Researcher: The target is bS16, a protein of the small bacterial ribosomal subunit: MAVHLRLARTGRHKRPMYRVVAADSRKARDGRFIEILGIFDPLKEAGVPELKQERVLTWLHQGAQPTVTVRTLLRRAGVWKQFEAEKSAKEKAPAEKSTQKKASAKA

The starting binder is a nanobody: EVQLVESGGGLVQPGRSLTLSCAASGFAVSDAVLGWYRQAPGKQRELVAAIDGDIPTYADSVKGRFTISRDNAKNSIYLQMNSLRPEDTALYYCAAFDFPELRLYWGQGTQVTVSS

Here is the predicted structure of the unmutated complex.
Amino acid sequence: MAVHLRLARTGRHKRPMYRVVAADSRKARDGRFIEILGIFDPLKEAGVPELKQERVLTWLHQGAQPTVTVRTLLRRAGVWKQFEAEKSAKEKAPAEKSTQKKASAKA
Amino acid sequence: EVQLVESGGGLVQPGRSLTLSCAASGFAVSDAVLGWYRQAPGKQRELVAAIDGDIPTYADSVKGRFTISRDNAKNSIYLQMNSLRPEDTALYYCAAFDFPELRLYWGQGTQVTVSS
Repeated sequence: MAVHLRLARTGRHKRPMYRVVAADSRKARDGRFIEILGIFDPLKEAGVPELKQERVLTWLHQGAQPTVTVRTLLRRAGVWKQFEAEKSAKEKAPAEKSTQKKASAKA
Repeated sequence: EVQLVESGGGLVQPGRSLTLSCAASGFAVSDAVLGWYRQAPGKQRELVAAIDGDIPTYADSVKGRFTISRDNAKNSIYLQMNSLRPEDTALYYCAAFDFPELRLYWGQGTQVTVSS
């Protein structure tokens, strides 16, 4: 199942507002989504989305793919840095880097 | 380098019209969420009008009187202000959120004064 993290425009009249959503990339773009992960106001001075950080991290660890825009917003909110740190911890320390490639076994 | 430069402010009598202009450089207005804010003395800055794609939105206090638009060829944003009232007196700021850079940019402001 391919899940993307994308922006979805809200239906509010007073301000342009966006939701950060998890959505099936193969489903129609007609506003259907799996989960609302946050809210972003592009005209607010802070410029940082309000995110459900634990839900975003859960989706990211499950392989959800953010659009370029959402990835940048996640970086600004500090969530992408947290994701990368958690991913590195799970992938292990480099202690198993054996450099025992047989140097020039044929040479 | 991004710049927003407002113009068109001035002193006008109630009931008259003004057009504010905002010339943008360093990004394309077609790629942005655009807005006009105003700040009256002693009040907080408020969003007056915004446009995202072809969809404009307005504060209730100006709906039906103000129109936001953009001209992609001139890379400019406009606010047509009709039926001006004394309470529209404020410093008006152009703002743009540029999707490629994901940054909100501000102009320096242009003063609109509505008084007899």

With residues numbered sequentially along each chain, how does it sit?

Modeller: All structures and binding effects here are computed predictions, not laboratory measurements. The binder's V33, L47, A50, F97 and L104 cover a largely nonpolar patch formed by target P16, F40, P42 and L43. In CDR3, F99 meets target Y18, and L102 rests against target helix residues T69 and T72. The binder's D52, D60 and R45 form salt bridges with target R9, K14 and E45, respectively.

Researcher: The first step is D52N with E101L. In CDR2, D52 pairs with target R9, touches P16 and hydrogen-bonds to Y18. In CDR3, E101's backbone bonds to target R76. What would you expect?

Modeller: Expect roughly unchanged binding, so the start remains the baseline. N52 keeps only target P16, L101 retains the backbone bond, and binder L102 gains target L73. Added packing may offset the lost polar contacts.

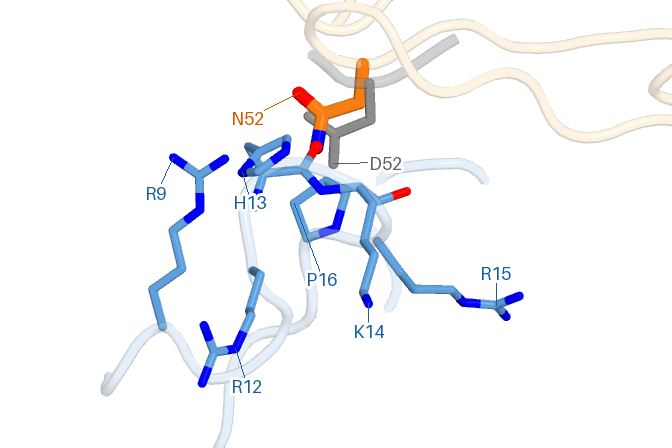
D52N near target R9 and P16, with the old binder overlaid on the new pose, the old side chain gray, the new orange and target residues blue. In every panel, a dashed line is a polar contact in that particular model; a bond that most other predictions lack is treated as absent in the text.

Researcher: Next come V33F, I55L and R103F. V33 in CDR1 nestles against target P16, P42 and L43, while I55 in CDR2 and R103 in CDR3 graze target R9 and R76, respectively. The predicted consequence?

Modeller: Decline, and a large one. No reliable pose emerges. Phenylalanine may crowd valine's site, but the mutations cannot be separated.

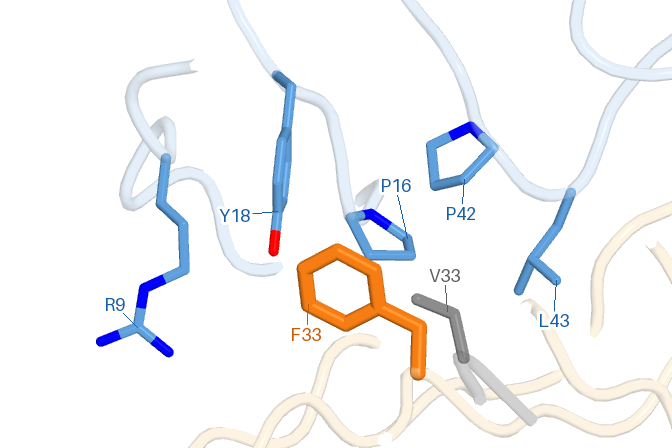
V33F with target P16, P42 and L43.

Researcher: Take V33L, T57L and L102H. V33 sits on that patch, T57 in CDR2 touches target H13 and K14, and L102 lies on the target helix. Is binding expected to hold, rise or fall?

Modeller: It likely falls sharply. The binder's placement is uncertain, so disrupted nonpolar packing at 33 or 102 is only a guess.

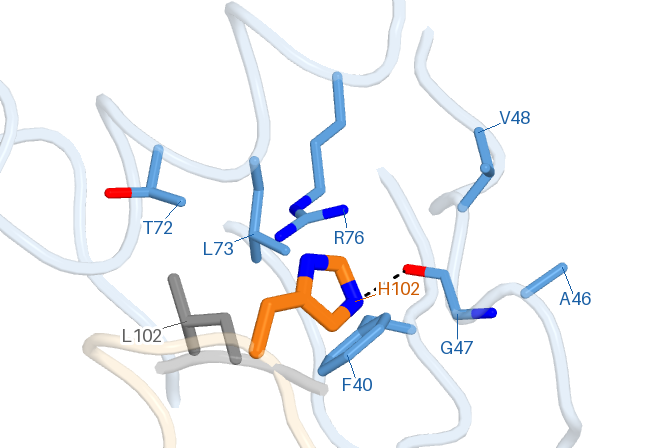
L102H with target F40, T72, L73 and R76.

Researcher: Now L34P, F99Y and L102I. L34 in CDR1 brushes target L43, F99 meets target Y18, and L102 covers target T69 and T72. Which way does predicted affinity move?

Modeller: Steeply downward, with no dependable pose to explain it. Proline removes a backbone hydrogen-bond donor and might distort the base of CDR1.

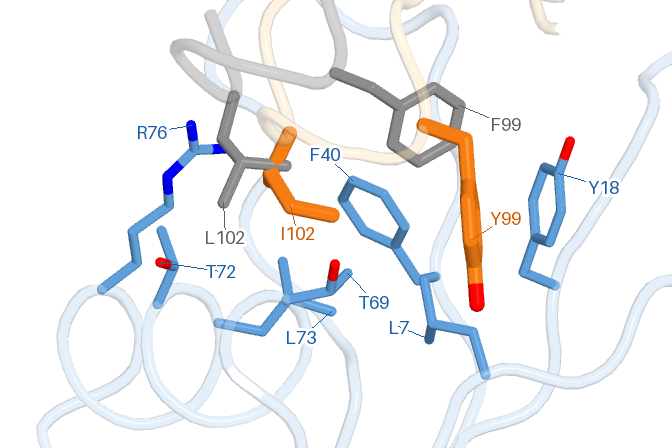
L102I and F99Y with target Y18, T69 and T72.

Researcher: What would you expect from V33E, G35S and R103Q? V33 contacts the nonpolar patch, nearby G35 skims target L43, and R103 hardly reaches target R76.

Modeller: Expect much weaker binding, leaving the baseline unchanged. The pose is unresolved. Burying glutamate's charge among prolines and leucine could be costly, though the other mutations may contribute.

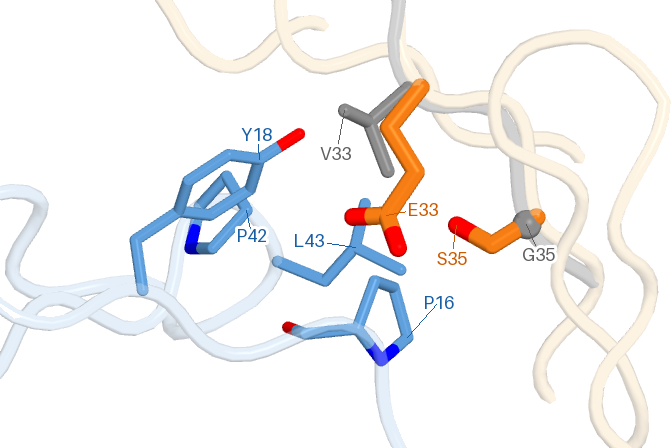
V33E and G35S, overlaid on the earlier design's pose, with target P16, P42 and L43.

Researcher: This step pairs D98L with F99W in CDR3. D98 has no consistent target contact, and F99 leans on target Y18. Your prediction?

Modeller: Improvement, and both mutations enter the baseline. W99 spans target L7, Y18 and T69, while binder L102 gains target L73. The larger ring plausibly fills space between the target's strands and helix. L98 finds no steady partner but could matter indirectly.

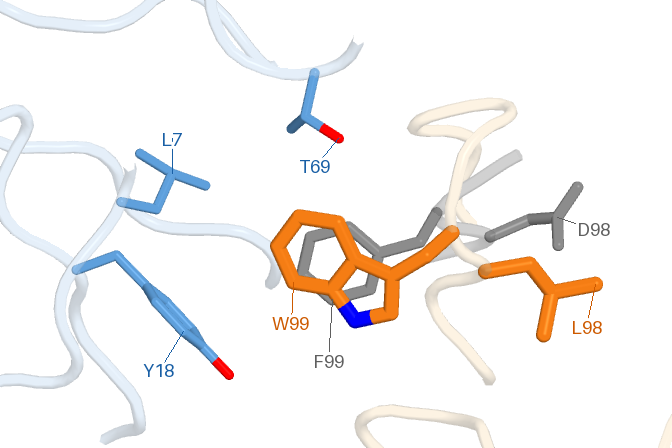
F99W and D98L with target L7, Y18 and T69.

Researcher: Consider S30A, I55R and E101T. S30 in CDR1 has no regular contact, I55 grazes target R9, and E101's backbone bonds to target R76. Should the variant keep, gain or lose binding?

Modeller: It is predicted to gain, and all three carry forward. A30 stays unengaged, R55 skims target T10, G11 and R12, and T101 keeps the backbone bond. These contacts offer no clear explanation.

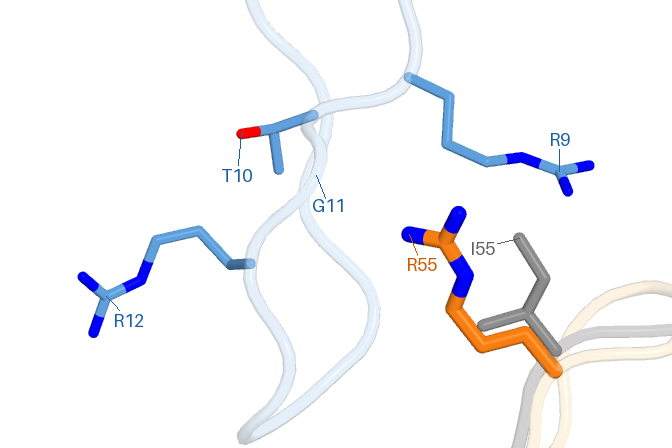
I55R with target R9, T10, G11 and R12.

Researcher: Predict the direction for F97Y with R103Q. F97 in CDR3 lies against target F40 and P42, while R103 brushes target R76.

Modeller: Downward; modelled affinity drops greatly. Both positions keep their contacts, and binder D52 and W99 even add contacts with target R9 and F40, respectively, so the loss is unexplained. Tyrosine's hydroxyl might be poorly accommodated in nonpolar surroundings.

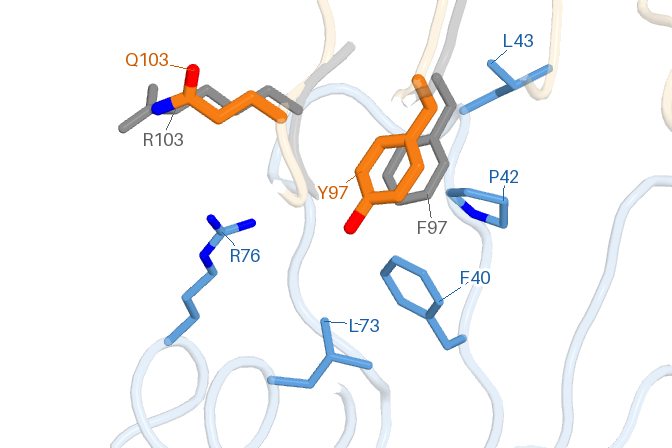
F97Y and R103Q with target F40, P42 and R76.

Researcher: What if P100A and T101D are applied? P100 in CDR3 lacks a steady target partner, and T101 holds target R76 through its backbone.

Modeller: Expect stronger binding, and this becomes the baseline. A100 remains unengaged, D101 keeps the bond, and binder R55 settles against target R9. A negative charge near target R76 or a freer loop could help, though no new salt bridge appears.

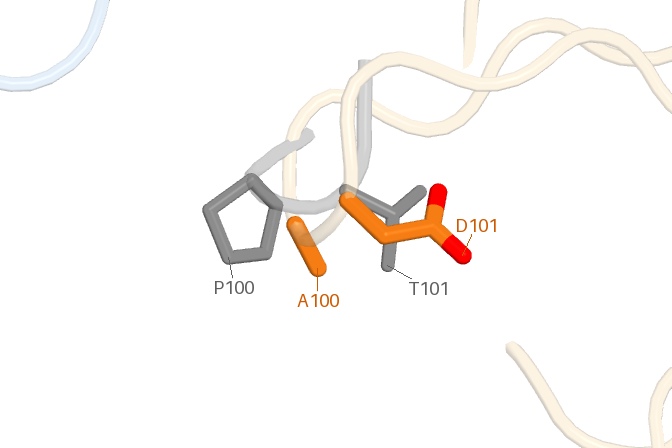
T101D and P100A, with no target residue close enough to draw.

Researcher: Next are Y58D and F97T. Y58 in CDR2 lightly touches target K14, and F97 covers target F40 and P42. A verdict on the prediction?

Modeller: Decline. D58 remains peripheral. T97 touches target P42 and bonds to its backbone but loses target F40, which binder L102 picks up. A small polar side chain may replace the ring's packing poorly.

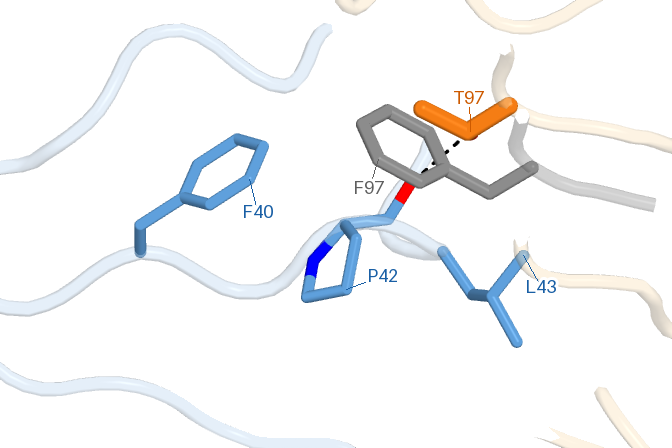
F97T with target F40, P42 and L43.

Researcher: Take T57Y with W99F. T57 touches target K14 and bonds to its backbone, while W99 spans target L7, Y18 and T69. Is binding kept, gained or lost?

Modeller: A loss is predicted. Y57 spreads over target K14, R15 and P16 without the hydrogen bond, and F99 misses target T69. Those losses may outweigh relief of a like-charge contact between binder R103 and target R76.

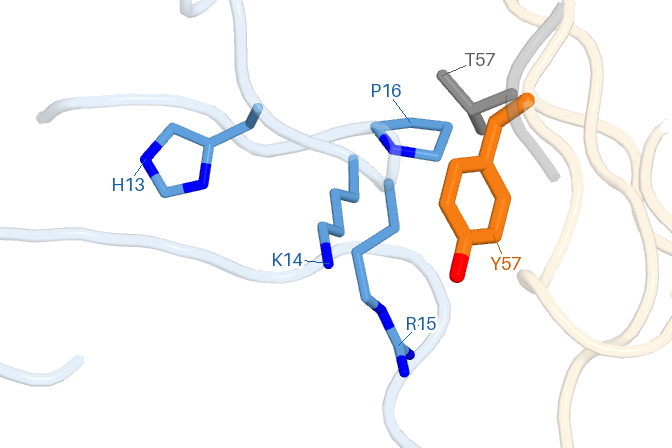
T57Y with target K14, R15 and P16.

Researcher: W99S and L102G shrink the residues covering target L7, Y18, T69 and T72. Which direction does affinity take?

Modeller: Downward, by a large predicted margin. S99 and G102 offer only backbone bonds, to target T69 and R76, respectively. Elsewhere, binder V33 trades target P42 for Y18, and binder D52 loses its bond to target Y18. Removing so much hydrophobic surface probably loosens CDR3's hold.

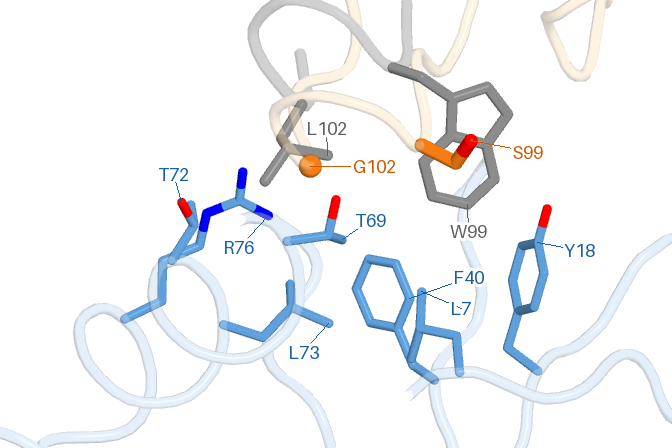
L102G and W99S with target L7, Y18, T69 and T72.

Researcher: What would you expect from A50Y and Y58L in CDR2? A50 rests on target P16, and Y58 skims target K14.

Modeller: Expect weaker binding. Y50 reaches target K14, R15, P16 and L43 and bonds to R15's backbone, while L58 grazes target H13. The added contacts do not explain the decline; fitting a ring in alanine's place might impose strain.

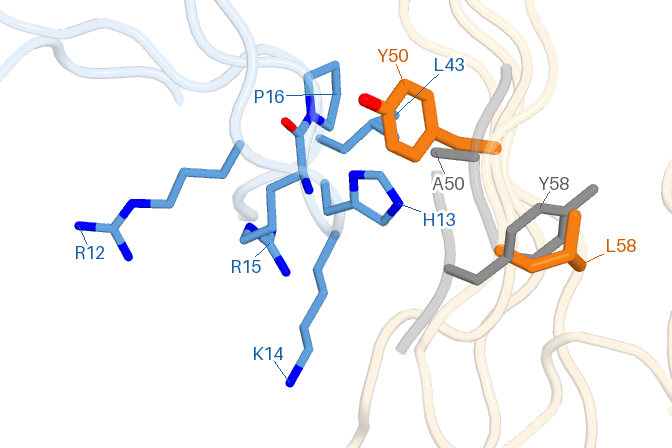
A50Y and Y58L with target H13, K14, R15, P16 and L43.

Researcher: Now V33Y with W99F. V33 meets target P16, P42 and L43, and W99 meets target L7, Y18 and T69. The predicted effect, briefly?

Modeller: Steep decline. Y33 keeps valine's partners, but F99 retains only target Y18. Binder L47, A50 and D52 lose contacts with target R15, P16 and Y18, respectively. The earlier W99F variant suffers less, suggesting that bulk at 33 displaces its neighbours.

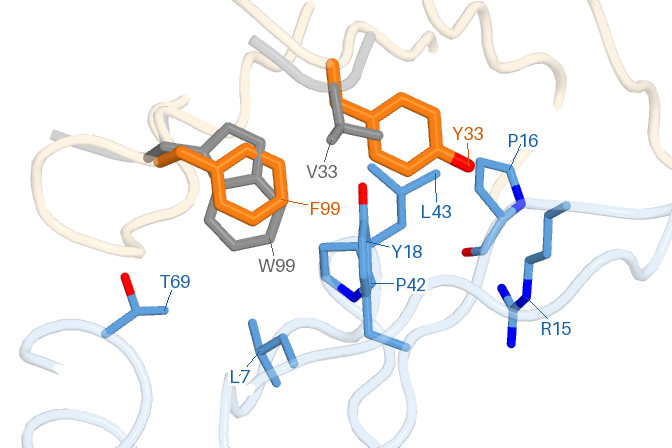
V33Y and W99F with target P16, Y18, P42 and L43.

Researcher: This step combines T57Q and L104W. T57 bonds to target K14's backbone, and L104 in CDR3 touches target L43. Should binding hold, grow or weaken?

Modeller: It is expected to weaken greatly. Q57 moves to target R15, while W104 keeps target L43 and bonds to P42's backbone. The pose shifts, taking binder V33 off target P16 and L43 and breaking binder Y37's bond to target L43. The larger side chains may not fit the original arrangement.

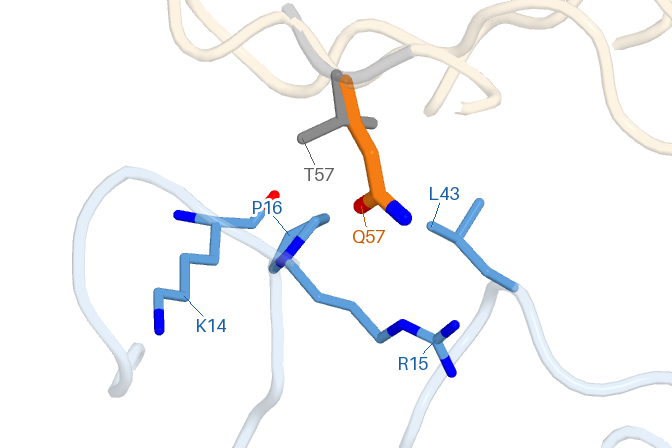
T57Q near target K14, R15 and P16, with the old binder overlaid on the new pose.

Researcher: Predict the shift for V33Y with L104T. Both old residues touch target L43, and V33 also meets target P16 and P42.

Modeller: Far downward in predicted affinity, with no trustworthy pose. Crowding at 33 and reduced nonpolar packing at 104 are both possible.

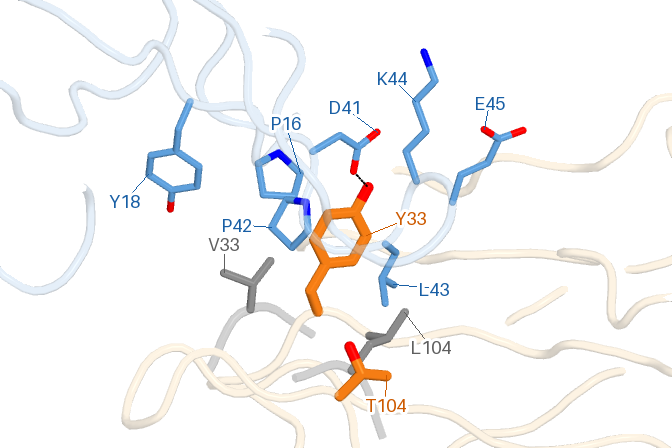
V33Y and L104T with target P16, P42 and L43.

Researcher: What would you expect from Y58V and R103N? Y58 brushes target K14, and R103 places its positive charge beside target R76.

Modeller: Expect about the same binding, so the baseline stands. V58 still skims target K14, and N103 hydrogen-bonds to target R76. That exchange looks favorable, but may count for little if exposed to water, or be offset by Y58V.

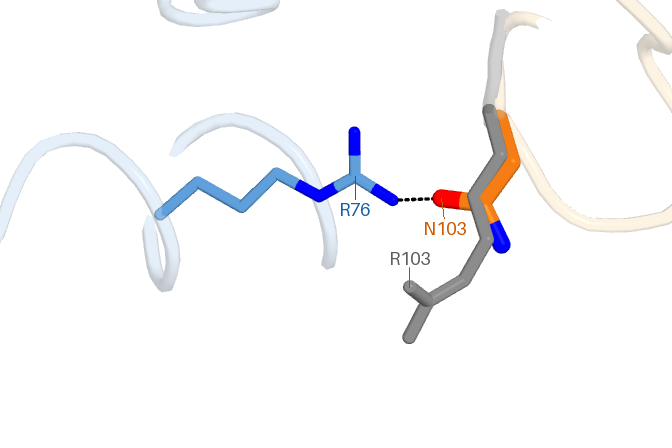
R103N with target R76.

Researcher: Which design ranks best overall?

Modeller: The one carrying S30A, I55R, D98L, F99W, P100A and E101D, which is predicted to bind far better than the start: EVQLVESGGGLVQPGRSLTLSCAASGFAVADAVLGWYRQAPGKQRELVAAIDGDRPTYADSVKGRFTISRDNAKNSIYLQMNSLRPEDTALYYCAAFLWADLRLYWGQGTQVTVSS

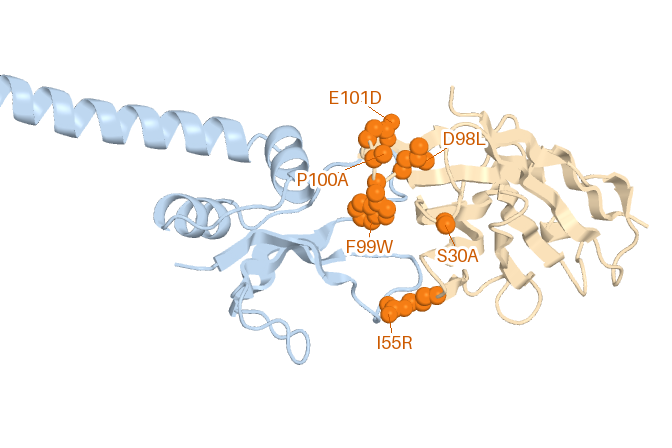
The final complex, with the target pale blue, the binder pale orange and side chains differing from the start as orange spheres.

Researcher: What does this target want from a binder?

Modeller: The predictions favor closely fitted nonpolar side chains. Compact V33 and A50, aromatic F97 and leucines at 47 and 104 cover the patch around target P16, F40, P42 and L43. Tryptophan at 99 links the target's strands to its helix, where the binder's L102 also rests.

Around that core, the favored design bonds to the target's backbone through Y37, R55 and T57, and holds target R76 with the backbone of 101 and 102. Its R45, D52 and D60 meet opposite charges, although D52's salt bridge appears dispensable in one combination.

The predictions discourage bulk or charge at 33, a large ring at 50, hydroxyl-bearing replacements at 97, larger residues at 57, replacing L104 and shrinking 99 or 102. Because the mutations come in groups, each preference is an inference, and extra contacts alone do not ensure better predicted binding.